# Side-chain swaps in a nanobody against ribonuclease P protein component 4

The target is ribonuclease P protein component 4 from a Candidatus Methanomethylophilaceae archaeon, part of the enzyme that trims precursor tRNAs. The site spans a helix, a long stretch of loop and neighboring strands, mixing hydrophobic and charged side chains.

Target sequence: MSKRSSYKRKAEKVSKIAEERIGILTELAVVALRSGKKDRAARYVDISLRICRKTKVKMPKDFPFCKECLMPLIPGYNERVRVCREKVICTCDNCGNIKRIPYIREKRT

Starting nanobody: QVQLVESGGGLVQPGGSLRLSCAASGFTDNDYLVNWYRQVPGQGLEWVTSIYSSGFANYADSVKGRFTVSRDNPKSTVSLQMNSLKPEDTGVYYCMARDSDDYGDKHWGQGTQVTVSS

Backbone model:
């Protein structure tokens, strides 16, 4: 085993730092949104996305956001959600962007 | 694959308390957002609270200070403690999970009935 496998350890450390920073930024984005500071919320999401692009880290799966206006999305608060035939239709209340998601929730009949 | 099961609903008098549970299975990690909604008779679906994998929580104004959501990631469970219950809190409570940084797939439980009545 090489005592200098530092390249792999450095890449893992960069990814951990990026994930921590993105976690902080996405939480700040939600706080800003709930405080009515929409521009600040979008900026935090934008910074998070820039970190993702630079470090190849992905955005957290637990943080939905509008791809058009970068607003964090809280379904039922600032995102309208309705079911139409076989699709779930989500609308961002900030910019009006619409996303259609295939209906995959299983229900008993 | 992914399944969510709510439990803990019941009948309670005004001012009482209930604790709901949402048991999640089928997720490969803890990186998913859990939301609580309620469907009140005569009204549509209403968002109640969200909890992130970190434990950070966000509440609708109508329940802030009375409801507390918590999360046990090792057990894949989310709990909703409801205190100072009012008749207007009556409804079917659903948990919903999202596991994508986009809209992703939304996974819903079957719901649990909460009734607050004298």
């Amino acid at each position: 085993m090489s005592k200098r496998s530092s390249y792999k350890r450095k890449a893992e450390k960069v990814s951990k730092i990026a994930e921590e920073r993105i976690g902080i930024l996405t939480e700040l984005a939600v706080v800003a949104l709930r405080s009515g500071k929409k521009d600040r919320a979008a900026r935090y999401v934008d910074i998070s996305l820039r970190i993702c692009r630079k470090t190849k880290v992905k955005m957290p799966k637990d943080f939905p956001f509008c791809k058009e206006c970068l607003m964090p999305l809280i379904p039922g608060y600032n995102e309208r959600v309705r079911v139409c035939r076989e699709k779930v239709i989500c609308t961002c209340d900030n910019c009006g962007n619409i996303k259609r998601i295939p209906y995959i929730r299983e229900k008993r009949t | 694959q992914v399944q969510l099961v709510e439990s803990g609903g019941g009948l309670v008098q005004p001012g009482g308390s209930l604790r709901l549970s949402c048991a999640a299975s089928g997720f490969t990690d803890n990186d998913y957002l859990v939301n609580w909604y309620r469907q009140v008779p005569g009204q549509g679906l209403e968002w109640v609270t969200s909890i992130y994998s970190s434990g950070f929580a966000n509440y609708a104004d109508s329940v802030k200070g009375r409801f507390t959501v918590s999360r046990d990631n090792p057990k894949s469970t989310v709990s909703l403690q409801m205190n100072s219950l009012k008749p207007e809190d009556t409804g079917v409570y659903y948990c919903m999970a999202r596991d994508s940084d986009d809209y992703g797939d939304k996974h819903w439980g079957q719901g649990t009935q909460v009734t607050v009545s004298s």

Numbering is sequential along each chain, not by an antibody scheme. Every structure is predicted, and each effect rests on a computed assessment of the interface, not a measurement. Each trial swaps binder residues in the parent, the best design so far.

## Trial 1: Asp99→Lys and Tyr103→Asn

Predicted binding under Asp99→Lys and Tyr103→Asn is improved. In CDR3, Tyr103 lies against target Leu73, Cys90, Lys99 and Ile101 and hydrogen-bonds to Glu79, whereas Asn only grazes Lys99 and Ile101. Binder position 99 brushes target Lys61 before and after, and binder Asp29 and Asp31 lose their contacts with that lysine. These losses do not explain the gain, but the pair becomes the parent.

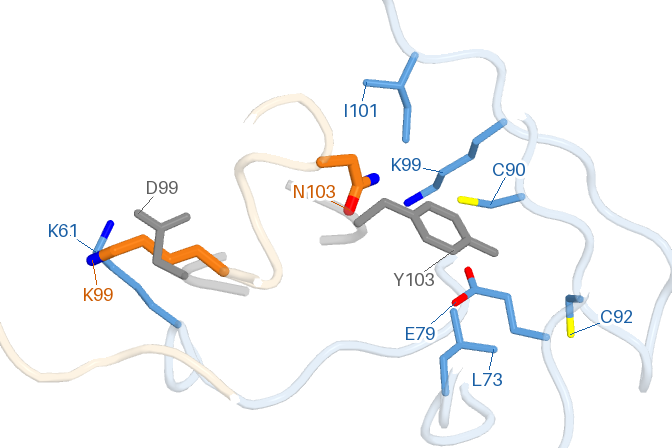
Tyr103→Asn and Asp99→Lys near target Lys61, Glu79, Lys99 and Ile101, with old side chains gray, new ones orange and target residues blue. In every panel, a dashed line is a polar contact in that particular model; the text counts only contacts that most of the models share.

## Trial 2: Tyr52→Phe and Phe56→Val

The model's output for Tyr52→Phe and Phe56→Val is greatly impaired binding. In the parent's CDR2, Tyr52 rests on target Asp62 and Phe63, while Phe56 covers helix residues Glu27, Val30 and Val31. The variant cannot be placed reliably, and the lost hydroxyl, the lost ring or both could be responsible.

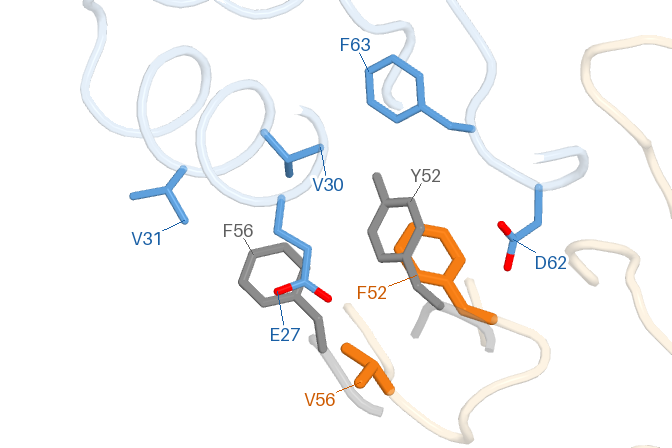
Tyr52→Phe and Phe56→Val beside target Glu27, Val30, Val31, Asp62 and Phe63.

## Trial 3: Asp101→Tyr

Asp101→Tyr is a predicted regression from the parent. This CDR3 aspartate has no stable partner, while Tyr reaches target Leu73, Cys90, Lys99 and Ile101 and hydrogen-bonds to Glu79, much as Tyr103 once did. Added contact evidently need not help, and Asp stays.

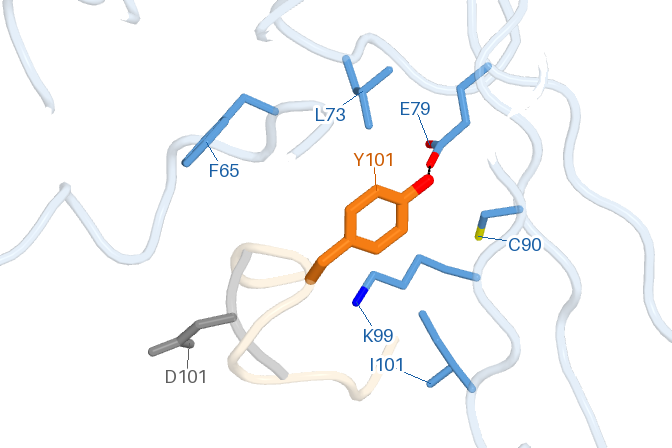
Asp101→Tyr near target Leu73, Glu79, Cys90, Lys99 and Ile101, with the old binder laid onto the new pose.

## Trial 4: Ser53→Thr and Ser100→Lys

In terms of modelled binding, Ser53→Thr with Ser100→Lys is neither a gain nor a loss. Thr53 retains a hydroxyl and CDR2's hydrogen bonds to target Asp62. Lys100 in CDR3 keeps the backbone bond to target Lys61, trading serine's other hydrogen bonds for broader contact along that loop. The parent stands.

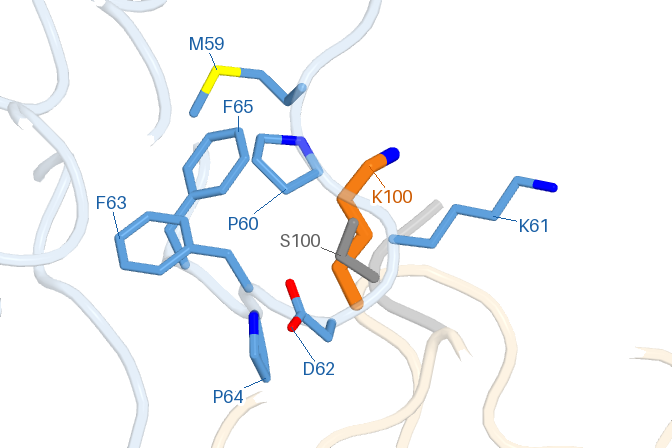
Ser100→Lys beside the target loop from Met59 to Phe65.

## Trial 5: Asn103→Phe

The binder is changed by Asn103→Phe, and stronger predicted binding follows. Where Asn skims target Lys99 and Ile101, Phe settles against Val81 and Val88, which plausibly suit a nonpolar ring. Binder Asp31 also gains hydrogen bonds to the backbone of target Lys61 and Asp62. Phe103 is carried forward.

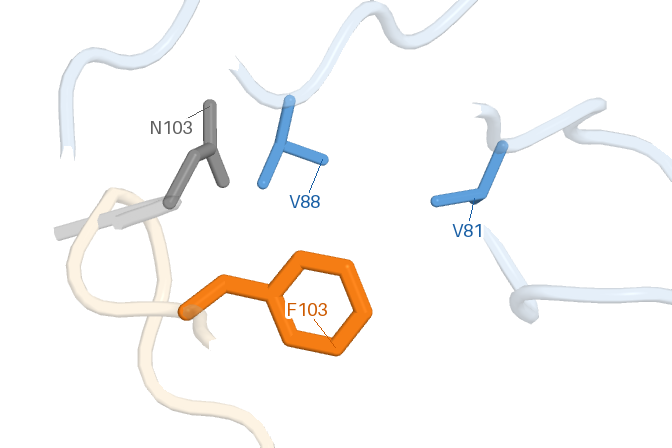
Asn103→Phe near target Val81 and Val88, with the old binder laid onto the new pose.

## Trial 6: Leu33→Tyr and Ser50→Ile

Computed binding under Leu33→Tyr and Ser50→Ile is severely impaired. In the parent, CDR1's Leu33 sits against target Asp62 and Pro64, and CDR2's Ser50 just reaches Ile74. Both swaps add bulk, so crowding may be why no dependable pose emerges.

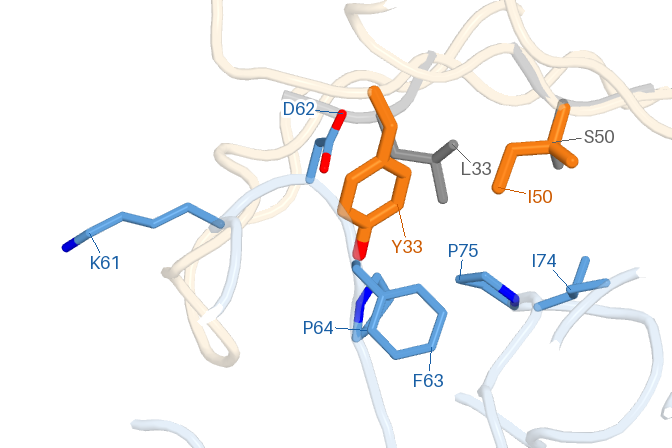
Leu33→Tyr and Ser50→Ile near target Asp62, Pro64 and Ile74, with the variant laid onto the parent's pose.

## Trial 7: Ser53→Phe and Asp101→Arg

For Ser53→Phe and Asp101→Arg, the model gives much weaker binding. Phe removes the hydroxyl that bonds to target Asp62, and Arg reverses the charge of Asp101, which in this parent forms a salt bridge with target Lys67. Either could matter, but the variant's placement is too uncertain to tell.

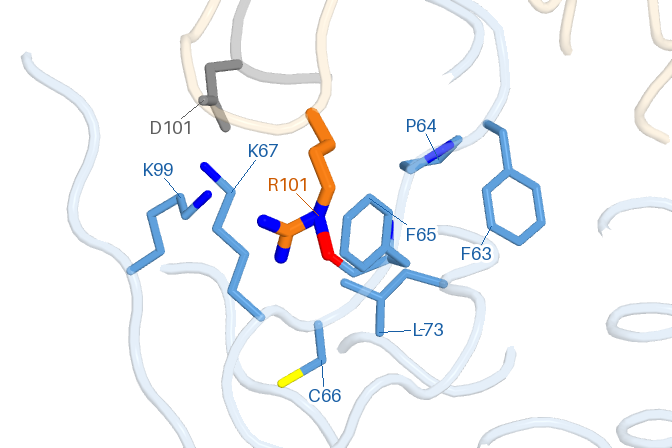
Asp101→Arg near target Phe65, Lys67 and Lys99.

## Trial 8: Phe56→Leu

Phe56→Leu falls short of the parent in predicted binding. Leu still meets target Glu27 and Val30 but misses Val31. The pose shifts, and framework Tyr37 loses its hold on target Pro75. The broader ring probably seats the binder better against the helix, and Phe stays.

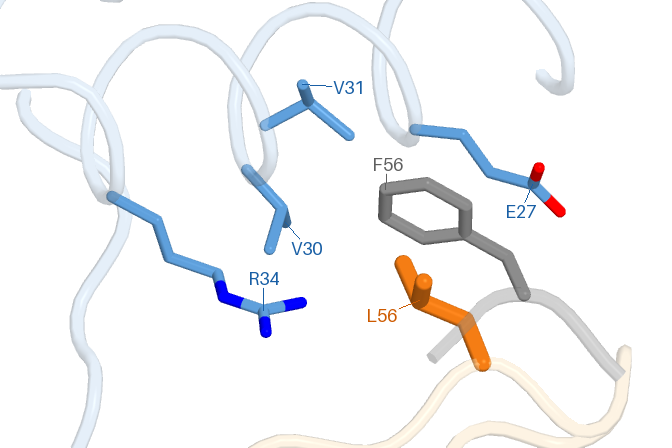
Phe56→Leu beside target Glu27, Val30, Val31 and Arg34.

## Trial 9: Asp101→Pro

For modelled binding, Asp101→Pro is a step backward. The salt bridge to target Lys67 disappears, the pose moves, and Pro only skims the loop from target Pro60 to Phe65. With Tyr also disfavored here, the position may prefer a small acidic side chain.

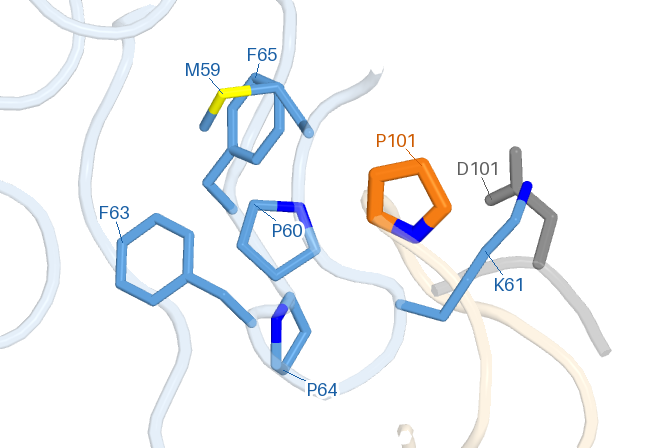
Asp101→Pro near target Pro60, Lys61 and Phe65, with the old binder laid onto the new pose.

## Trial 10: Lys99→Trp

The binder takes Lys99→Trp, and predicted binding declines. Trp presses against target Lys61, which the binder's lysine only brushes. Binder Asp29 gains a salt bridge there, but Asp31 loses its hydrogen bonds to the backbone of target Lys61 and Asp62. The large ring may unsettle the neighboring CDR1, and Lys stays.

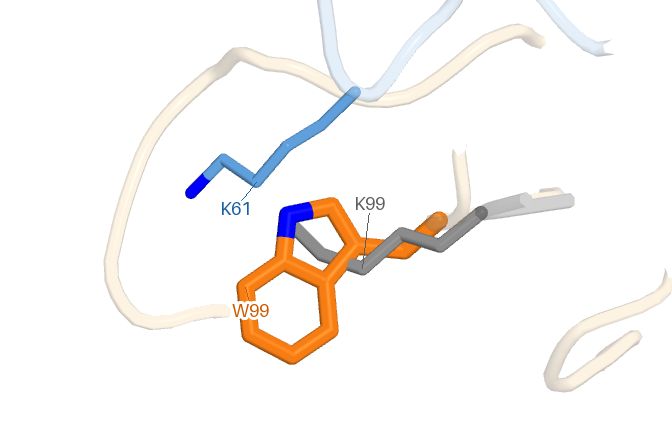
Lys99→Trp beside target Lys61.

## Trial 11: Tyr52→Lys and Phe103→Trp

Predicted binding under Tyr52→Lys and Phe103→Trp is sharply reduced. One swap replaces the ring lying on target Asp62 and Phe63 with a flexible, charged chain, and the other enlarges the ring beside target Val81 and Val88. No reliable complex results, and their effects cannot be separated.

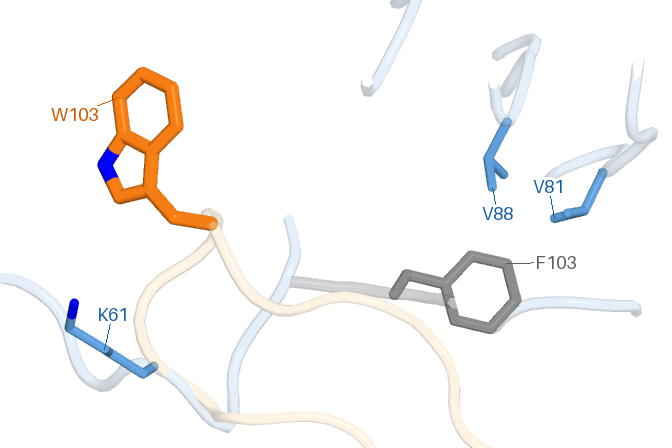
Phe103→Trp with target Lys61, Val81 and Val88, the variant laid onto the parent's pose.

## Trial 12: Tyr52→Lys and Ser100→His

The model's output for Tyr52→Lys and Ser100→His is far poorer binding. Tyr52's ring again leaves target Asp62 and Phe63, while His replaces a serine hydrogen-bonded to the backbone of target Lys61. The pose is unresolved. Every variant lacking Tyr52 so far fares badly, which suggests it matters, although each carries a second swap.

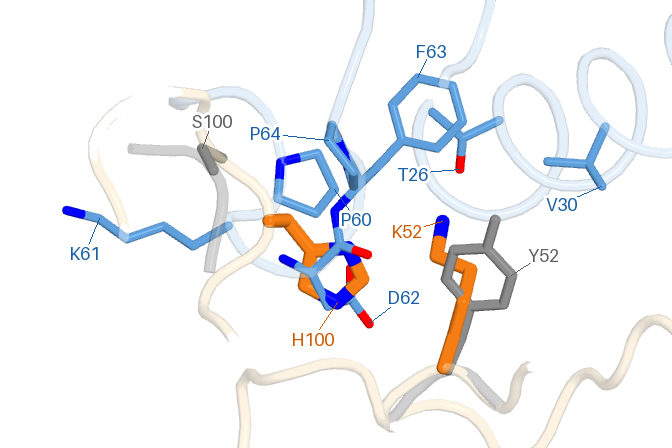
Ser100→His and Tyr52→Lys near target Lys61, Asp62 and Phe63, with the variant laid onto the parent's pose.

## Trial 13: Phe56→Pro

Phe56→Pro is a large predicted regression, with no trustworthy pose. Proline lacks the reach of the ring covering target Glu27, Val30 and Val31, and it constrains the CDR2 backbone. Together with the Leu and Val variants, this points to a need for a broad hydrophobic side chain.

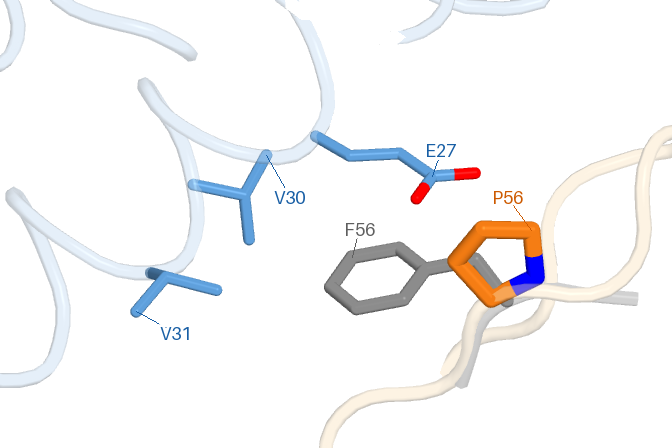
Phe56→Pro near target Glu27, Val30 and Val31, with the variant laid onto the parent's pose.

## Trial 14: Ser50→Phe

In computed binding, Ser50→Phe is a long step backward. Serine makes only glancing contact with target Ile74, yet with Phe the model finds no convincing placement. There is probably little room here, which also fits the variant containing Ile50.

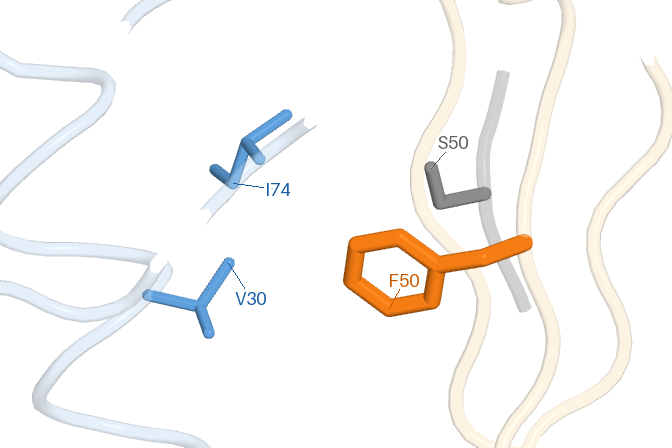
Ser50→Phe near target Val30 and Ile74.

## Trial 15: Tyr59→Glu and Arg98→Ile

The binder is changed by Tyr59→Glu and Arg98→Ile, and a large predicted enhancement follows. Glu59 in CDR2 keeps the backbone hydrogen bond to target Arg34, and its charge may suit that basic neighbor. Ile98 in CDR3 gives up arginine's salt bridge to target Glu79 but stays against Pro64 and Pro75, a plausible setting for a compact hydrophobic group.

Binder Tyr52 also gains contact with target Val30, and binder Asp101 meets target Phe65, forming a backbone hydrogen bond. Neither swap can be credited alone, and both enter the parent.

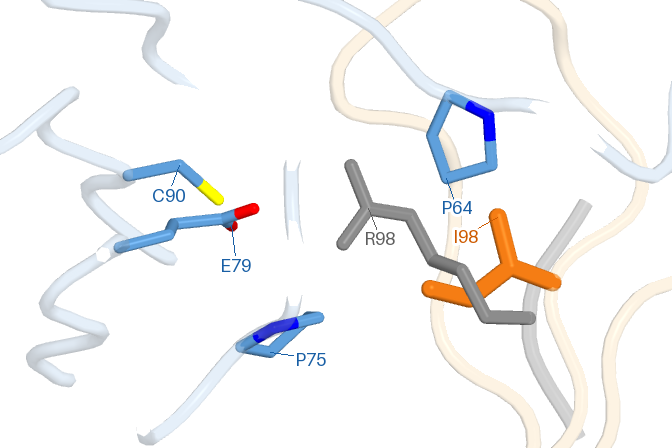
Arg98→Ile among target Pro64, Pro75, Glu79 and Cys90.

## Trial 16: Gly104→Lys

Modelled binding under Gly104→Lys is impaired. Glycine lightly touches target Ile101, while Lys finds no lasting partner. Binder Asp101 loses its salt bridge to target Lys61 and its backbone bond to Phe65, and binder Tyr52 leaves target Val30. Glycine's flexibility may help CDR3 hold its shape, and it stays.

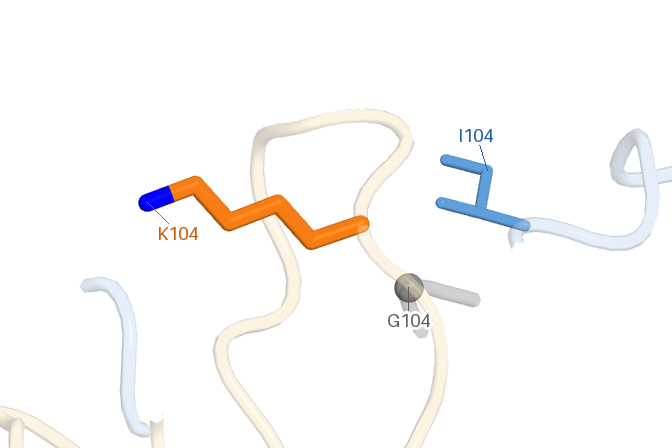
Gly104→Lys near target Ile104, with the old binder laid onto the new pose.

## The resulting design

The overall best comes from trial 15 and carries Tyr59→Glu, Arg98→Ile, Asp99→Lys and Tyr103→Phe. It is predicted to bind far better than the start, with a confidently modelled interface.

Final sequence: QVQLVESGGGLVQPGGSLRLSCAASGFTDNDYLVNWYRQVPGQGLEWVTSIYSSGFANEADSVKGRFTVSRDNPKSTVSLQMNSLKPEDTGVYYCMAIKSDDFGDKHWGQGTQVTVSS

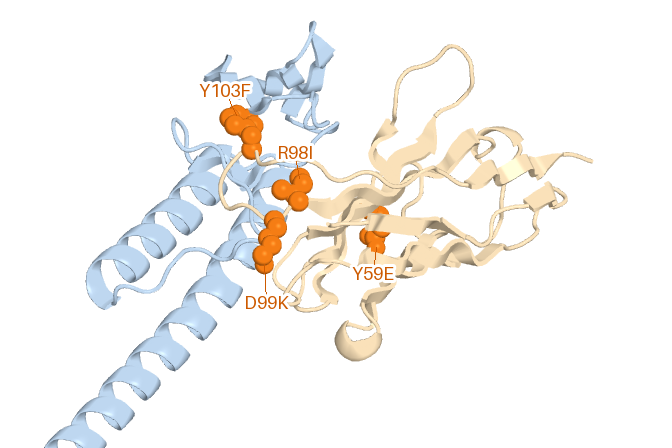
The final complex, with the target pale blue, the binder pale orange and side chains that differ from the start as orange spheres.

## What this target wants from a binder

At the target helix, the predictions favor aromatic binder residues: Phe56 over Val30 and Val31 and, less certainly, Tyr52 between Val30 and Phe63. Target Arg34 is held by binder Trp47, Asn58, Asp61 and the Glu59 backbone.

Along the target loop, they favor a small hydroxyl side chain at binder position 53 for Asp62, Asp101 near Lys61 and Lys67, and nonpolar Leu33 and Ile98 against Pro64, although Ile98 is tested only alongside Glu59. Binder position 103 favors Phe over Asn. Its partners vary between models, and in the final complex it lies by target Leu73, Glu79, Cys90 and Lys99.

The predictions argue against bulk at binder position 50, smaller side chains at 56, Trp at 99, Tyr or Pro at 101 and Lys at 104. They also show that a swap can add contacts and still weaken modelled binding.